Side-chain choices for an antibody against beta-L-arabinobiosidase

The target is beta-L-arabinobiosidase (HypBA2) from Bifidobacterium longum subsp. longum.

Target sequence: TNVDSASKSTTNVAKDADVTGTTYAEKDTNYPAKNAVDGKTVMESFWGTKGSENKTDTLNIKFKDGKQKIDDIRLYFYQSSSSQTISGYAEPANYKLEYQKDDGTWAPIADQVRTPNYAGANYNRIQFTPVETTTIRVTFTPQAGMAVGVKEIEAYNT

Starting antibody Fv, numbered sequentially along each chain: VH: QVQLVQSGAEVKKPGASVKVSCKAFGYTFYDYWLHWVRQAPGQGLEWVGWIGPNRGGTEYAQKFQGRVTMTRDTSISTAYMELSRLRSDDTAVYYCARDKGLEPWYFDYWGQGTMVTVSS VL: DIQMTQSPSSVSASVGDRVTIACRASQSISDYLNWYQQRPGKAPQLLIYYASKLQSGVPSRFSGSGSGTDFTLTINSLQPEDFATYYCQQDYDYPWTFGGGTKLEIK

The predicted pose of the binder on its target:
């Protein structure tokens, strides 16, 4: 069929995703996980890990429309620019991208091309060999002494 | 074309410090993680730590915390590992290794190794 | 820290044999397992990443399998140049850790 051509779109399939299973999302934070999937990249709408004692924290994204074919993830980080408003955030040292297989187990997303090659302070584009999945997760390793803020994660089939 | 060239062998006494250099060729040094891995004679491989791209952030294995410092000079594409308060069980070949810069974390290019011998 | 246990510590085999080397992680590491070959006097070289994916330029007689905690490197039709020590390494979580190595000796 023309399914591959017809299914490619500019639609962000991560918007309004179910973020249940996200670590540190539900405890003692003013910046809940849902902020990472609300379609906004503004300063005050981010998932924040400040106060987390976890070595890493994981954002869990279950697509609201079920199984999707994706090949393009975009990540927007919050970086603190003022010590007086929202401090202690920097882009992570690194991030790990995984998708959930049909049997419920997790696999790394293979063949990634990251732009930039490291975690950029704001915008990051990750292109990869397409996967079909209901759920992705991203695990963040923070910079020493800092927390991670995720303004948005988007997923596309391009 | 990617090449990592390390400084020469060192002989040190217990309590001294050593600083090993690793000069990179053939890629954009600023954009990649560089790792240090050591191998004691007749033994396996042990990760010491990394120095990252961009901010140059470091992570060290717990057993080296407080004794190791990793730095870099991006203007000459060179990374350094300094290990202090040396003891005889620090005798090893120390390798620098480039991370591919894409997940997974594996070491696609390695330096030739620097033998550090600690003896009284 | 995630501990990686390799077995056997050494193996002797003849050219043409099939050899398997095992690696076990102390916790699930999904597919985040790499294999390296280290020839005497040389730095290690990557053979396999993501448990089963062959690095460019590595002969097809090398293969990897497993997921979770139990992994295997297989060398089919062993060649004289395969005399080396083989290490597994997890990249699931830092600190990155290696198995103790398996020395392959050709009879």
């Amino acid at each position: 069929t023309n399914v591959d051509s017809a299914s490619k779109s500019t639609t962000n399939v991560a918007k309004d995703a179910d973020v249940t299973g996200t670590t540190y999302a539900e405890k003692d934070t003013n910046y809940p996980a849902k902020n990472a999937v609300d379609g906004k990249t503004v300063m005050e709408s981010f998932w924040g890990t400040k106060g987390s004692e976890n070595k890493t924290d994981t954002l869990n994204i279950k697509f609201k429309d079920g199984k999707q074919k994706i090949d393009d993830i975009r990540l927007y980080f919050y970086q603190s620019s003022s010590s007086q408003t929202i401090s202690g955030y920097a882009e992570p040292a690194n991030y790990k991208l995984e998708y959930q297989k049909d049997d419920g187990t997790w696999a790394p997303i293979a063949d990634q091309v990251r732009t930039p090659n490291y975690a950029g302070a704001n915008y990051n584009r990750i292109q990869f060999t397409p996967v079909e999945t209901t759920t992705i997760r991203v695990t963040f390793t923070p910079q020493a002494g800092m927390a991670v803020g995720v303004k948005e994660i988007e997923a596309y089939n391009t | 074309q990617v090449q990592l060239v390390q400084s020469g062998a060192e002989v040190k006494k217990p309590g001294a410090s050593v600083k090993v250099s690793c000069k990179a060729f053939g890629y954009t040094f600023y954009d990649y993680w560089l790792h240090w891995v050591r191998q004691a004679p007749g033994q396996g491989l042990e990760w010491v730590g990394w120095i990252g791209p961009n901010r140059g952030g470091t992570e060290y294995a717990q057993k080296f915390q407080g004794r190791v410092t990793m730095t870099r000079d991006t203007s000459i594409s060179t990374a350094y590992m300094e290990l202090s308060r040396l003891r005889s069980d620090d005798t090893a070949v120390y390798y620098c290794a480039r991370d591919k810069g894409l997940e997974p974390w594996y070491f696609d290019y390695w330096g030739q190794g620097t033998m550090v011998t600690v003896s009284s | 820290d995630i501990q990686m246990t390799q077995s056997p510590s050494s193996v002797s085999a003849s050219v043409g044999d099939r050899v398997t080397i095992a690696c076990r992680a102390s916790q699930s590491i999904s597919d985040y397992l790499n294999w390296y070959q280290q020839r005497p006097g040389k730095a290690p070289q990557l053979l396999i990443y993501y448990a089963s994916k062959l690095q460019s330029g590595v002969p097809s007689r090398f293969s990897g399998s497993g997921s979770g905690t139990d992994f295997t490197l297989t060398i089919n039709s062993l060649q004289p140049e395969d005399f080396a020590t083989y290490y597994c390494q997890q990249d699931y979580d830092y600190p990155w850790t290696f198995g103790g190595g398996t020395k392959l000796e050709i009879k």

All structures and outcomes here are computed predictions, and none has been checked by experiment.

The first mutant carries heavy-chain L102T, in CDR-H3, where leucine rests against the target's Arg114. It ranks lower than the starting design, which remains the parent sequence. Threonine still touches Arg114, but farther off, light-chain Tyr32 loses its hydrogen bond to target Glu98. A short, polar side chain may cover this patch less well.

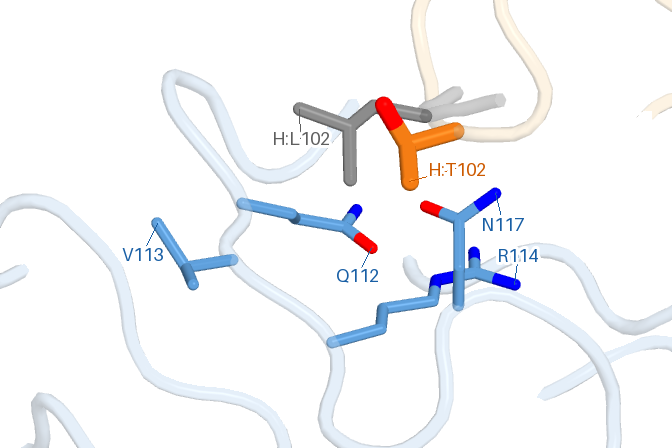
Heavy-chain L102T near target Gln112, Arg114 and Asn117, with the old side chain gray, the new one orange and target residues blue. These views use one predicted model apiece and draw its polar contacts as dashes; the discussion ignores those that don't recur across predictions.

Heavy-chain L102H puts a small ring in place of the same leucine beside Arg114. The mutant ranks about level with the parent sequence and is not kept. Histidine reaches target Gln112 as well, but losses elsewhere, including light-chain Ser30's hydrogen bond to the target, may offset that.

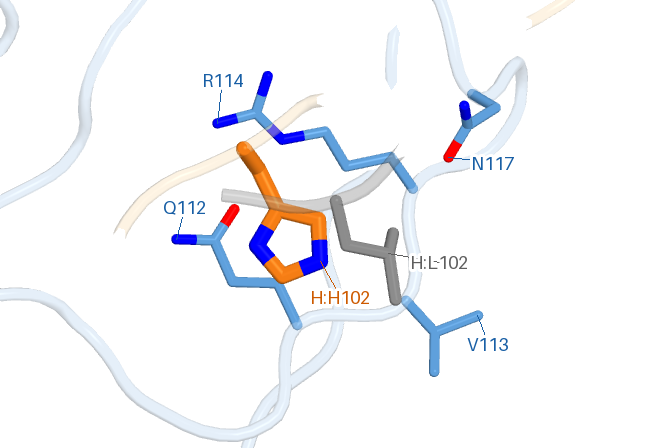
Heavy-chain L102H with target Gln112, Arg114 and Asn117.

In CDR-H2, heavy-chain R55W replaces an arginine that forms a salt bridge with target Glu91 and lies against Gln143. This mutant ranks far lower, and no reliable binding arrangement is predicted. Tryptophan is bulky and cannot pair charges with glutamate, which is a likely cause.

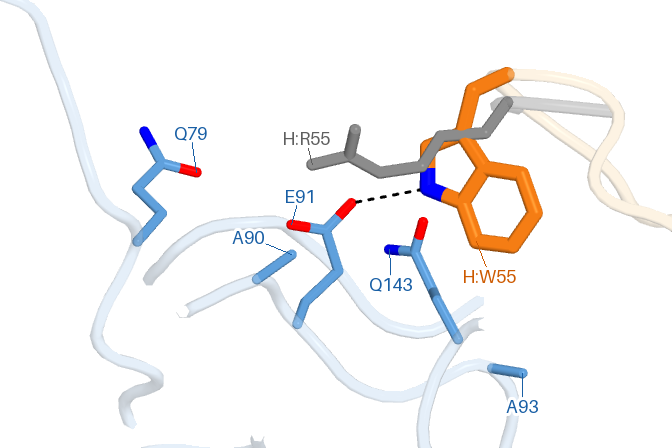
Heavy-chain R55W with target Glu91, Ala93 and Gln143.

Heavy-chain L102Y swaps the leucine touching target Arg114 for tyrosine. It ranks higher and becomes the parent sequence. Tyr102 lies against target Gln112, Arg114 and Asn117 and hydrogen-bonds to the backbone of Gln112. Reach seems to matter here: threonine is short, leucine and histidine are intermediate, and tyrosine spans the patch with a hydroxyl at its tip.

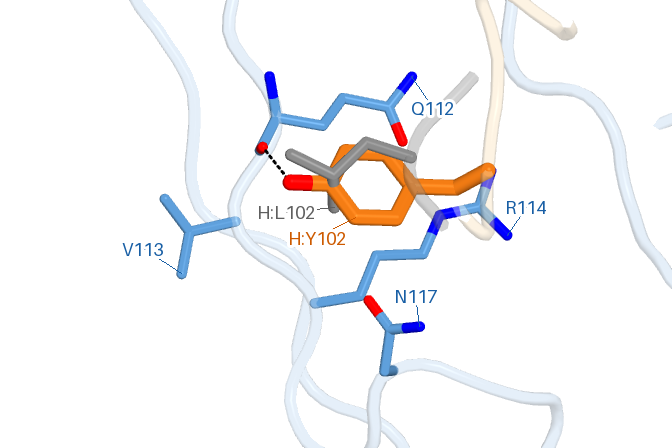
Heavy-chain L102Y with target Gln112, Arg114 and Asn117.

The next mutant combines heavy-chain G57T and K100S with light-chain S30M. Gly57 and Lys100 only graze target Gln143 and Asn117, respectively, while Ser30 hydrogen-bonds to the backbone of target Trp106. The combination ranks far lower, with no dependable placement on the target. Methionine lacks serine's hydroxyl, but any of the substitutions could be responsible.

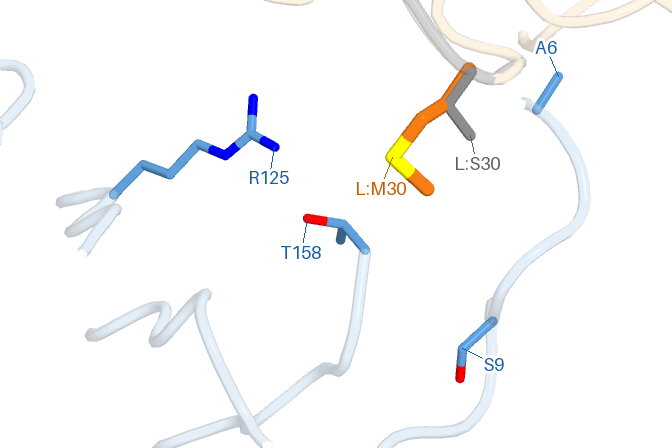
Light-chain S30M, with the old binder overlaid on the new pose, and target Ala6, Ser9, Arg125 and Thr158.

Heavy-chain N54M removes an asparagine that, in the current parent sequence, hydrogen-bonds to target Glu91 and leans on Tyr118. On its own, this substitution ranks far lower. The modelled complex is too uncertain to read, though the result suggests that a compact polar amide suits this spot better than a longer hydrophobic chain.

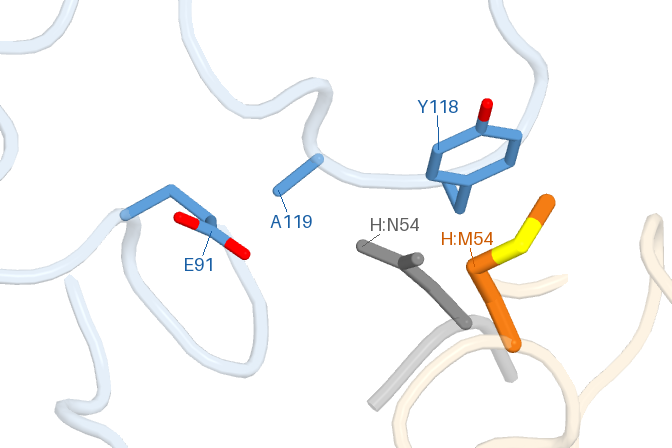
Heavy-chain N54M with target Glu91, Tyr118 and Ala119.

Heavy-chain W33M and G57N come together with light-chain Y92N. Trp33 sits against target Tyr118, Gly57 skims Gln143, and Tyr92 hydrogen-bonds through its backbone to target Lys96. The ranking is essentially unchanged, so the parent sequence stays. The antibody shifts: Met33's backbone bonds to Tyr118, Asn92 adds a side-chain bond to Lys96, and Asn57 finds no lasting partner. Heavy-chain Asn54 and Arg55 lose their bonds to target Glu91, so gains and losses may cancel.

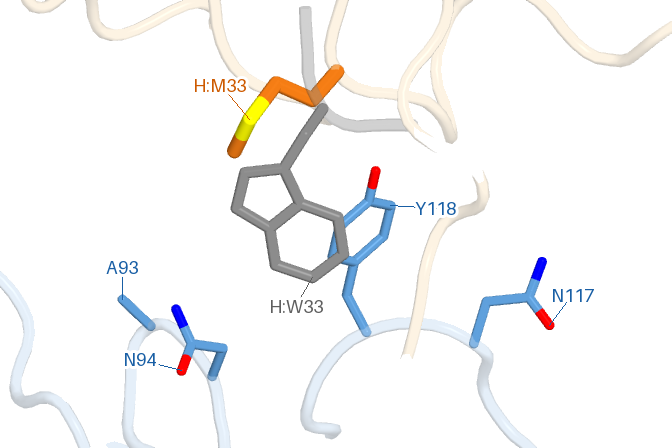
Heavy-chain W33M with target Ala93, Asn94 and Tyr118.

Another mutant joins heavy-chain N54M to light-chain S30R and Y94D. Asn54 contacts target Glu91 and Tyr118, and Ser30 bonds to the target's Trp106 backbone. Tyr94 touches target Lys55 and Thr141, with a backbone hydrogen bond to the lysine. This set ranks far lower and yields no trustworthy complex. N54M caused a large drop alone, so little can be concluded about the light-chain substitutions.

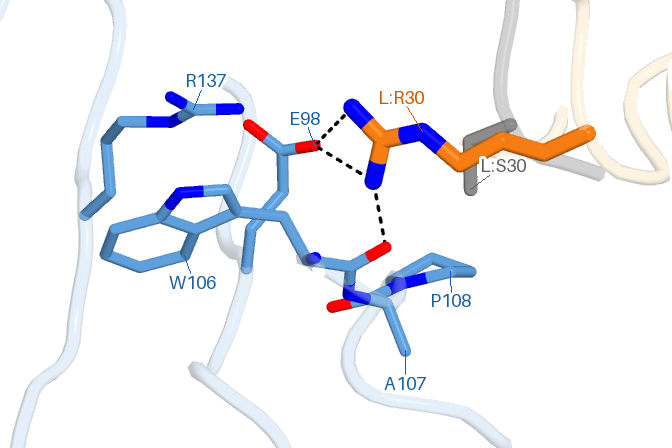
Light-chain S30R with target Glu98, Trp106, Pro108 and Arg137.

Next come heavy-chain W33Y and G57D with light-chain K53R. Trp33 rests on target Tyr118 and Gly57 brushes Gln143, while Lys53 has no consistent contact. Ranking higher, this mutant takes over as the parent sequence. Tyr33 hydrogen-bonds to the backbone of target Ala93, which Asp57 just grazes, and Arg53 forms a salt bridge with target Asp111. Heavy-chain Asn54 gives up its bond to Glu91. Tyrosine's hydroxyl and arginine's longer reach are plausible contributors, though neither is tested alone.

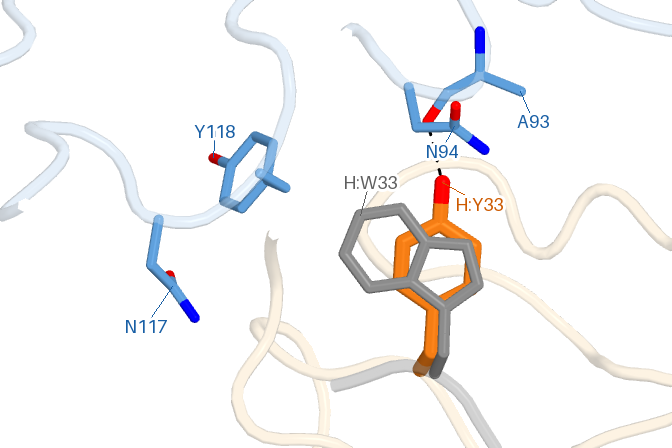
Heavy-chain W33Y with target Ala93, Asn94 and Tyr118.

Heavy-chain Y33W and light-chain R53K revert the residues bonded to target Ala93 and Asp111, while heavy-chain W105P replaces a tryptophan lying on target Asn94. The result ranks far lower. Trp33 contacts target Asn94 and Tyr118, but Lys53 trades the salt bridge for contact with target Ala110, and Pro105 makes no stable contact. Heavy-chain Tyr102 also loses its bond to target Gln112. Proline may distort CDR-H3, adding to any cost of the reversions.

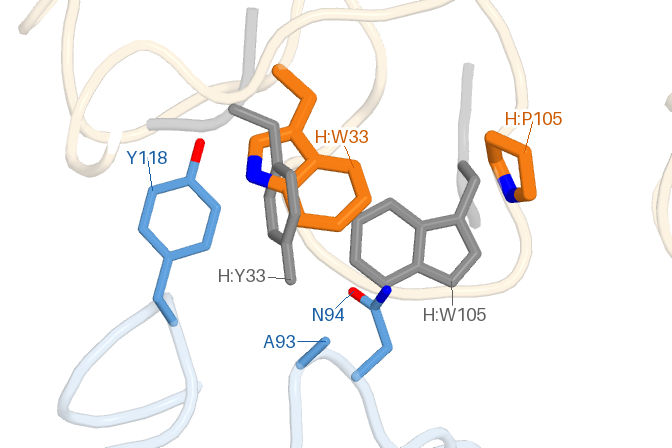
Heavy-chain Y33W and W105P with target Ala93, Asn94 and Tyr118.

Heavy-chain R55T and light-chain Y50V shorten the arginine paired with target Glu91 and the tyrosine covering target Pro108 and Ala110. Together they rank lower. Thr55 only brushes target Gln143, Val50 keeps just Ala110, and heavy-chain Glu103 loses its salt bridge to target Arg114. Lost charge pairing and reduced ring contact could both contribute.

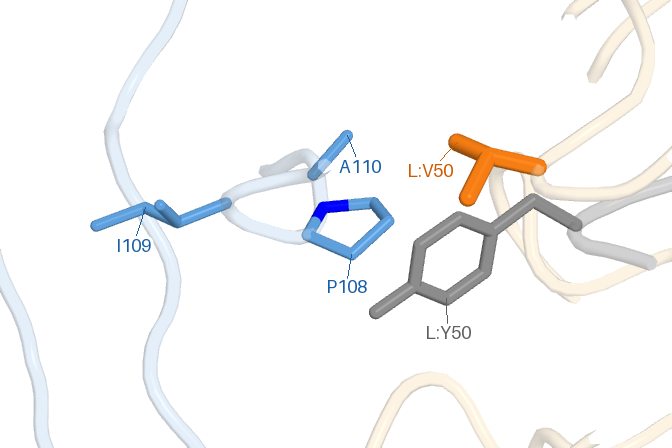
Light-chain Y50V with target Pro108, Ile109 and Ala110.

Heavy-chain Y33W and light-chain R53K appear again, now with heavy-chain W105K, changing the residues that meet target Ala93, Asp111 and Asn94, respectively. The mutant ranks far lower, and its position on the target is uncertain. Both replacements of Trp105 accompany large drops, which suggests its broad ring matters, but the shared reversions prevent a firm conclusion.

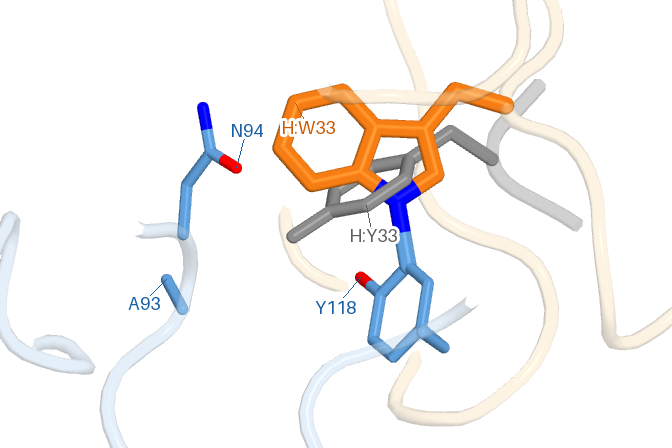
Heavy-chain Y33W with target Ala93, Asn94 and Tyr118.

Heavy-chain P53W and E59K both fall in CDR-H2, where Pro53 touches target Tyr118 and Glu59 has no regular partner on the target. The pair ranks higher and is carried into the parent sequence. Lys59 hydrogen-bonds to the backbone of target Pro142, while Trp53 makes no persistent contact. Nearby, heavy-chain Asn54 and Arg55 gain hydrogen bonds to target Tyr118 and the Ala119 backbone, respectively. Lysine can donate to a backbone carbonyl where glutamate cannot, and the loop may also settle differently, but the credit cannot be divided.

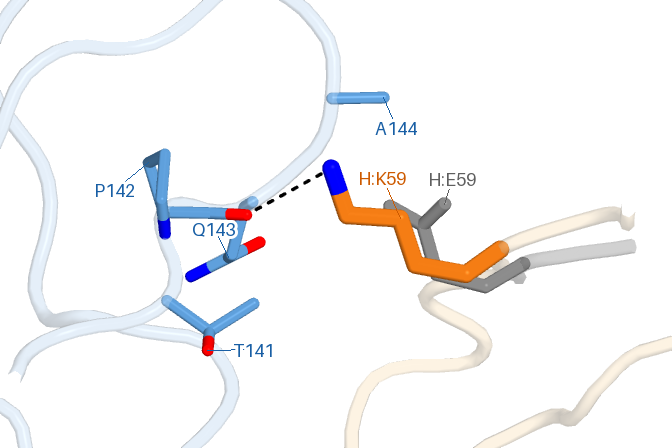
Heavy-chain E59K with target Thr141, Pro142 and Gln143.

Heavy-chain N54L and Y102E are combined with light-chain Y50A. Asn54 bonds to target Tyr118, Tyr102 spans target Gln112, Arg114 and Asn117, and Tyr50 covers target Pro108 and Ala110. This mutant ranks far lower, with no convincing modelled complex. Removing an amide and two aromatic rings at once probably strips away too much of the interface.

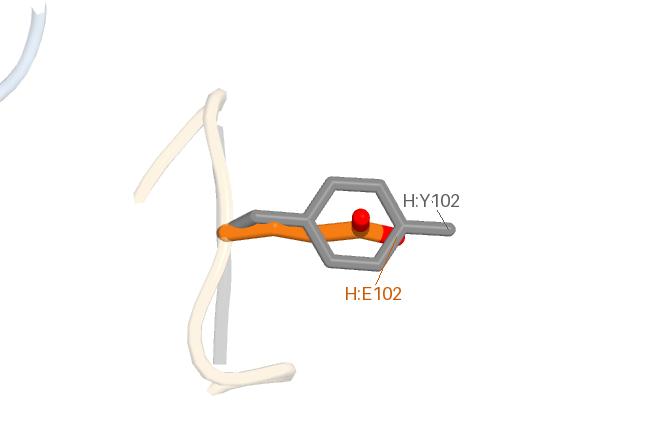
Heavy-chain Y102E, with the old binder overlaid on the new pose.

The best design overall carries heavy-chain W33Y, P53W, G57D, E59K and L102Y, plus light-chain K53R. It ranks far higher than the start, and its interface is predicted with confidence.

Final sequence: VH: QVQLVQSGAEVKKPGASVKVSCKAFGYTFYDYYLHWVRQAPGQGLEWVGWIGWNRGDTKYAQKFQGRVTMTRDTSISTAYMELSRLRSDDTAVYYCARDKGYEPWYFDYWGQGTMVTVSS VL: DIQMTQSPSSVSASVGDRVTIACRASQSISDYLNWYQQRPGKAPQLLIYYASRLQSGVPSRFSGSGSGTDFTLTINSLQPEDFATYYCQQDYDYPWTFGGGTKLEIK

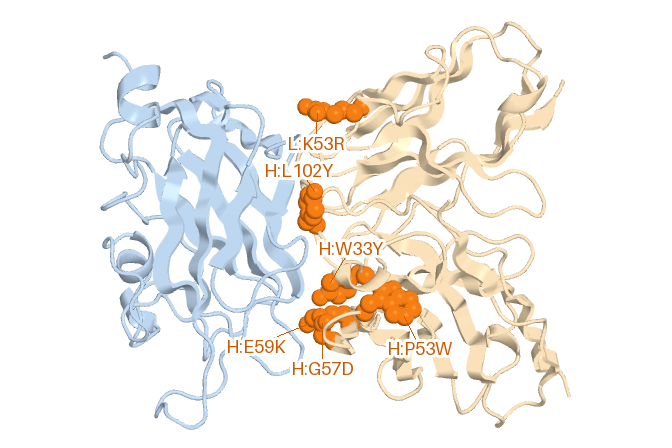
The whole final complex, with the target pale blue, the binder pale orange and side chains that differ from the start as orange spheres.

Against this target, the predictions most clearly favor three heavy-chain residues, each probed by single substitutions: a long, hydrogen-bonding aromatic at 102 for target Gln112, Arg114 and Asn117; arginine at 55 for target Glu91; and a compact amide at 54 beside target Tyr118.

Combined substitutions give weaker support to heavy-chain Tyr33 and Lys59 as donors to the target backbone, heavy-chain Trp105 over target Asn94, light-chain Tyr50 over target Pro108, and light-chain Arg53 opposite target Asp111. Heavy-chain Glu103 and light-chain Asp93 form modelled salt bridges with target Arg114 and Lys55, though neither is varied.

The predictions disfavor a short side chain at heavy-chain 102, hydrophobic replacements at heavy-chain 54 and loss of the positive charge at heavy-chain 55. More tentatively, they argue against removing the rings at heavy-chain 105 and light-chain 50.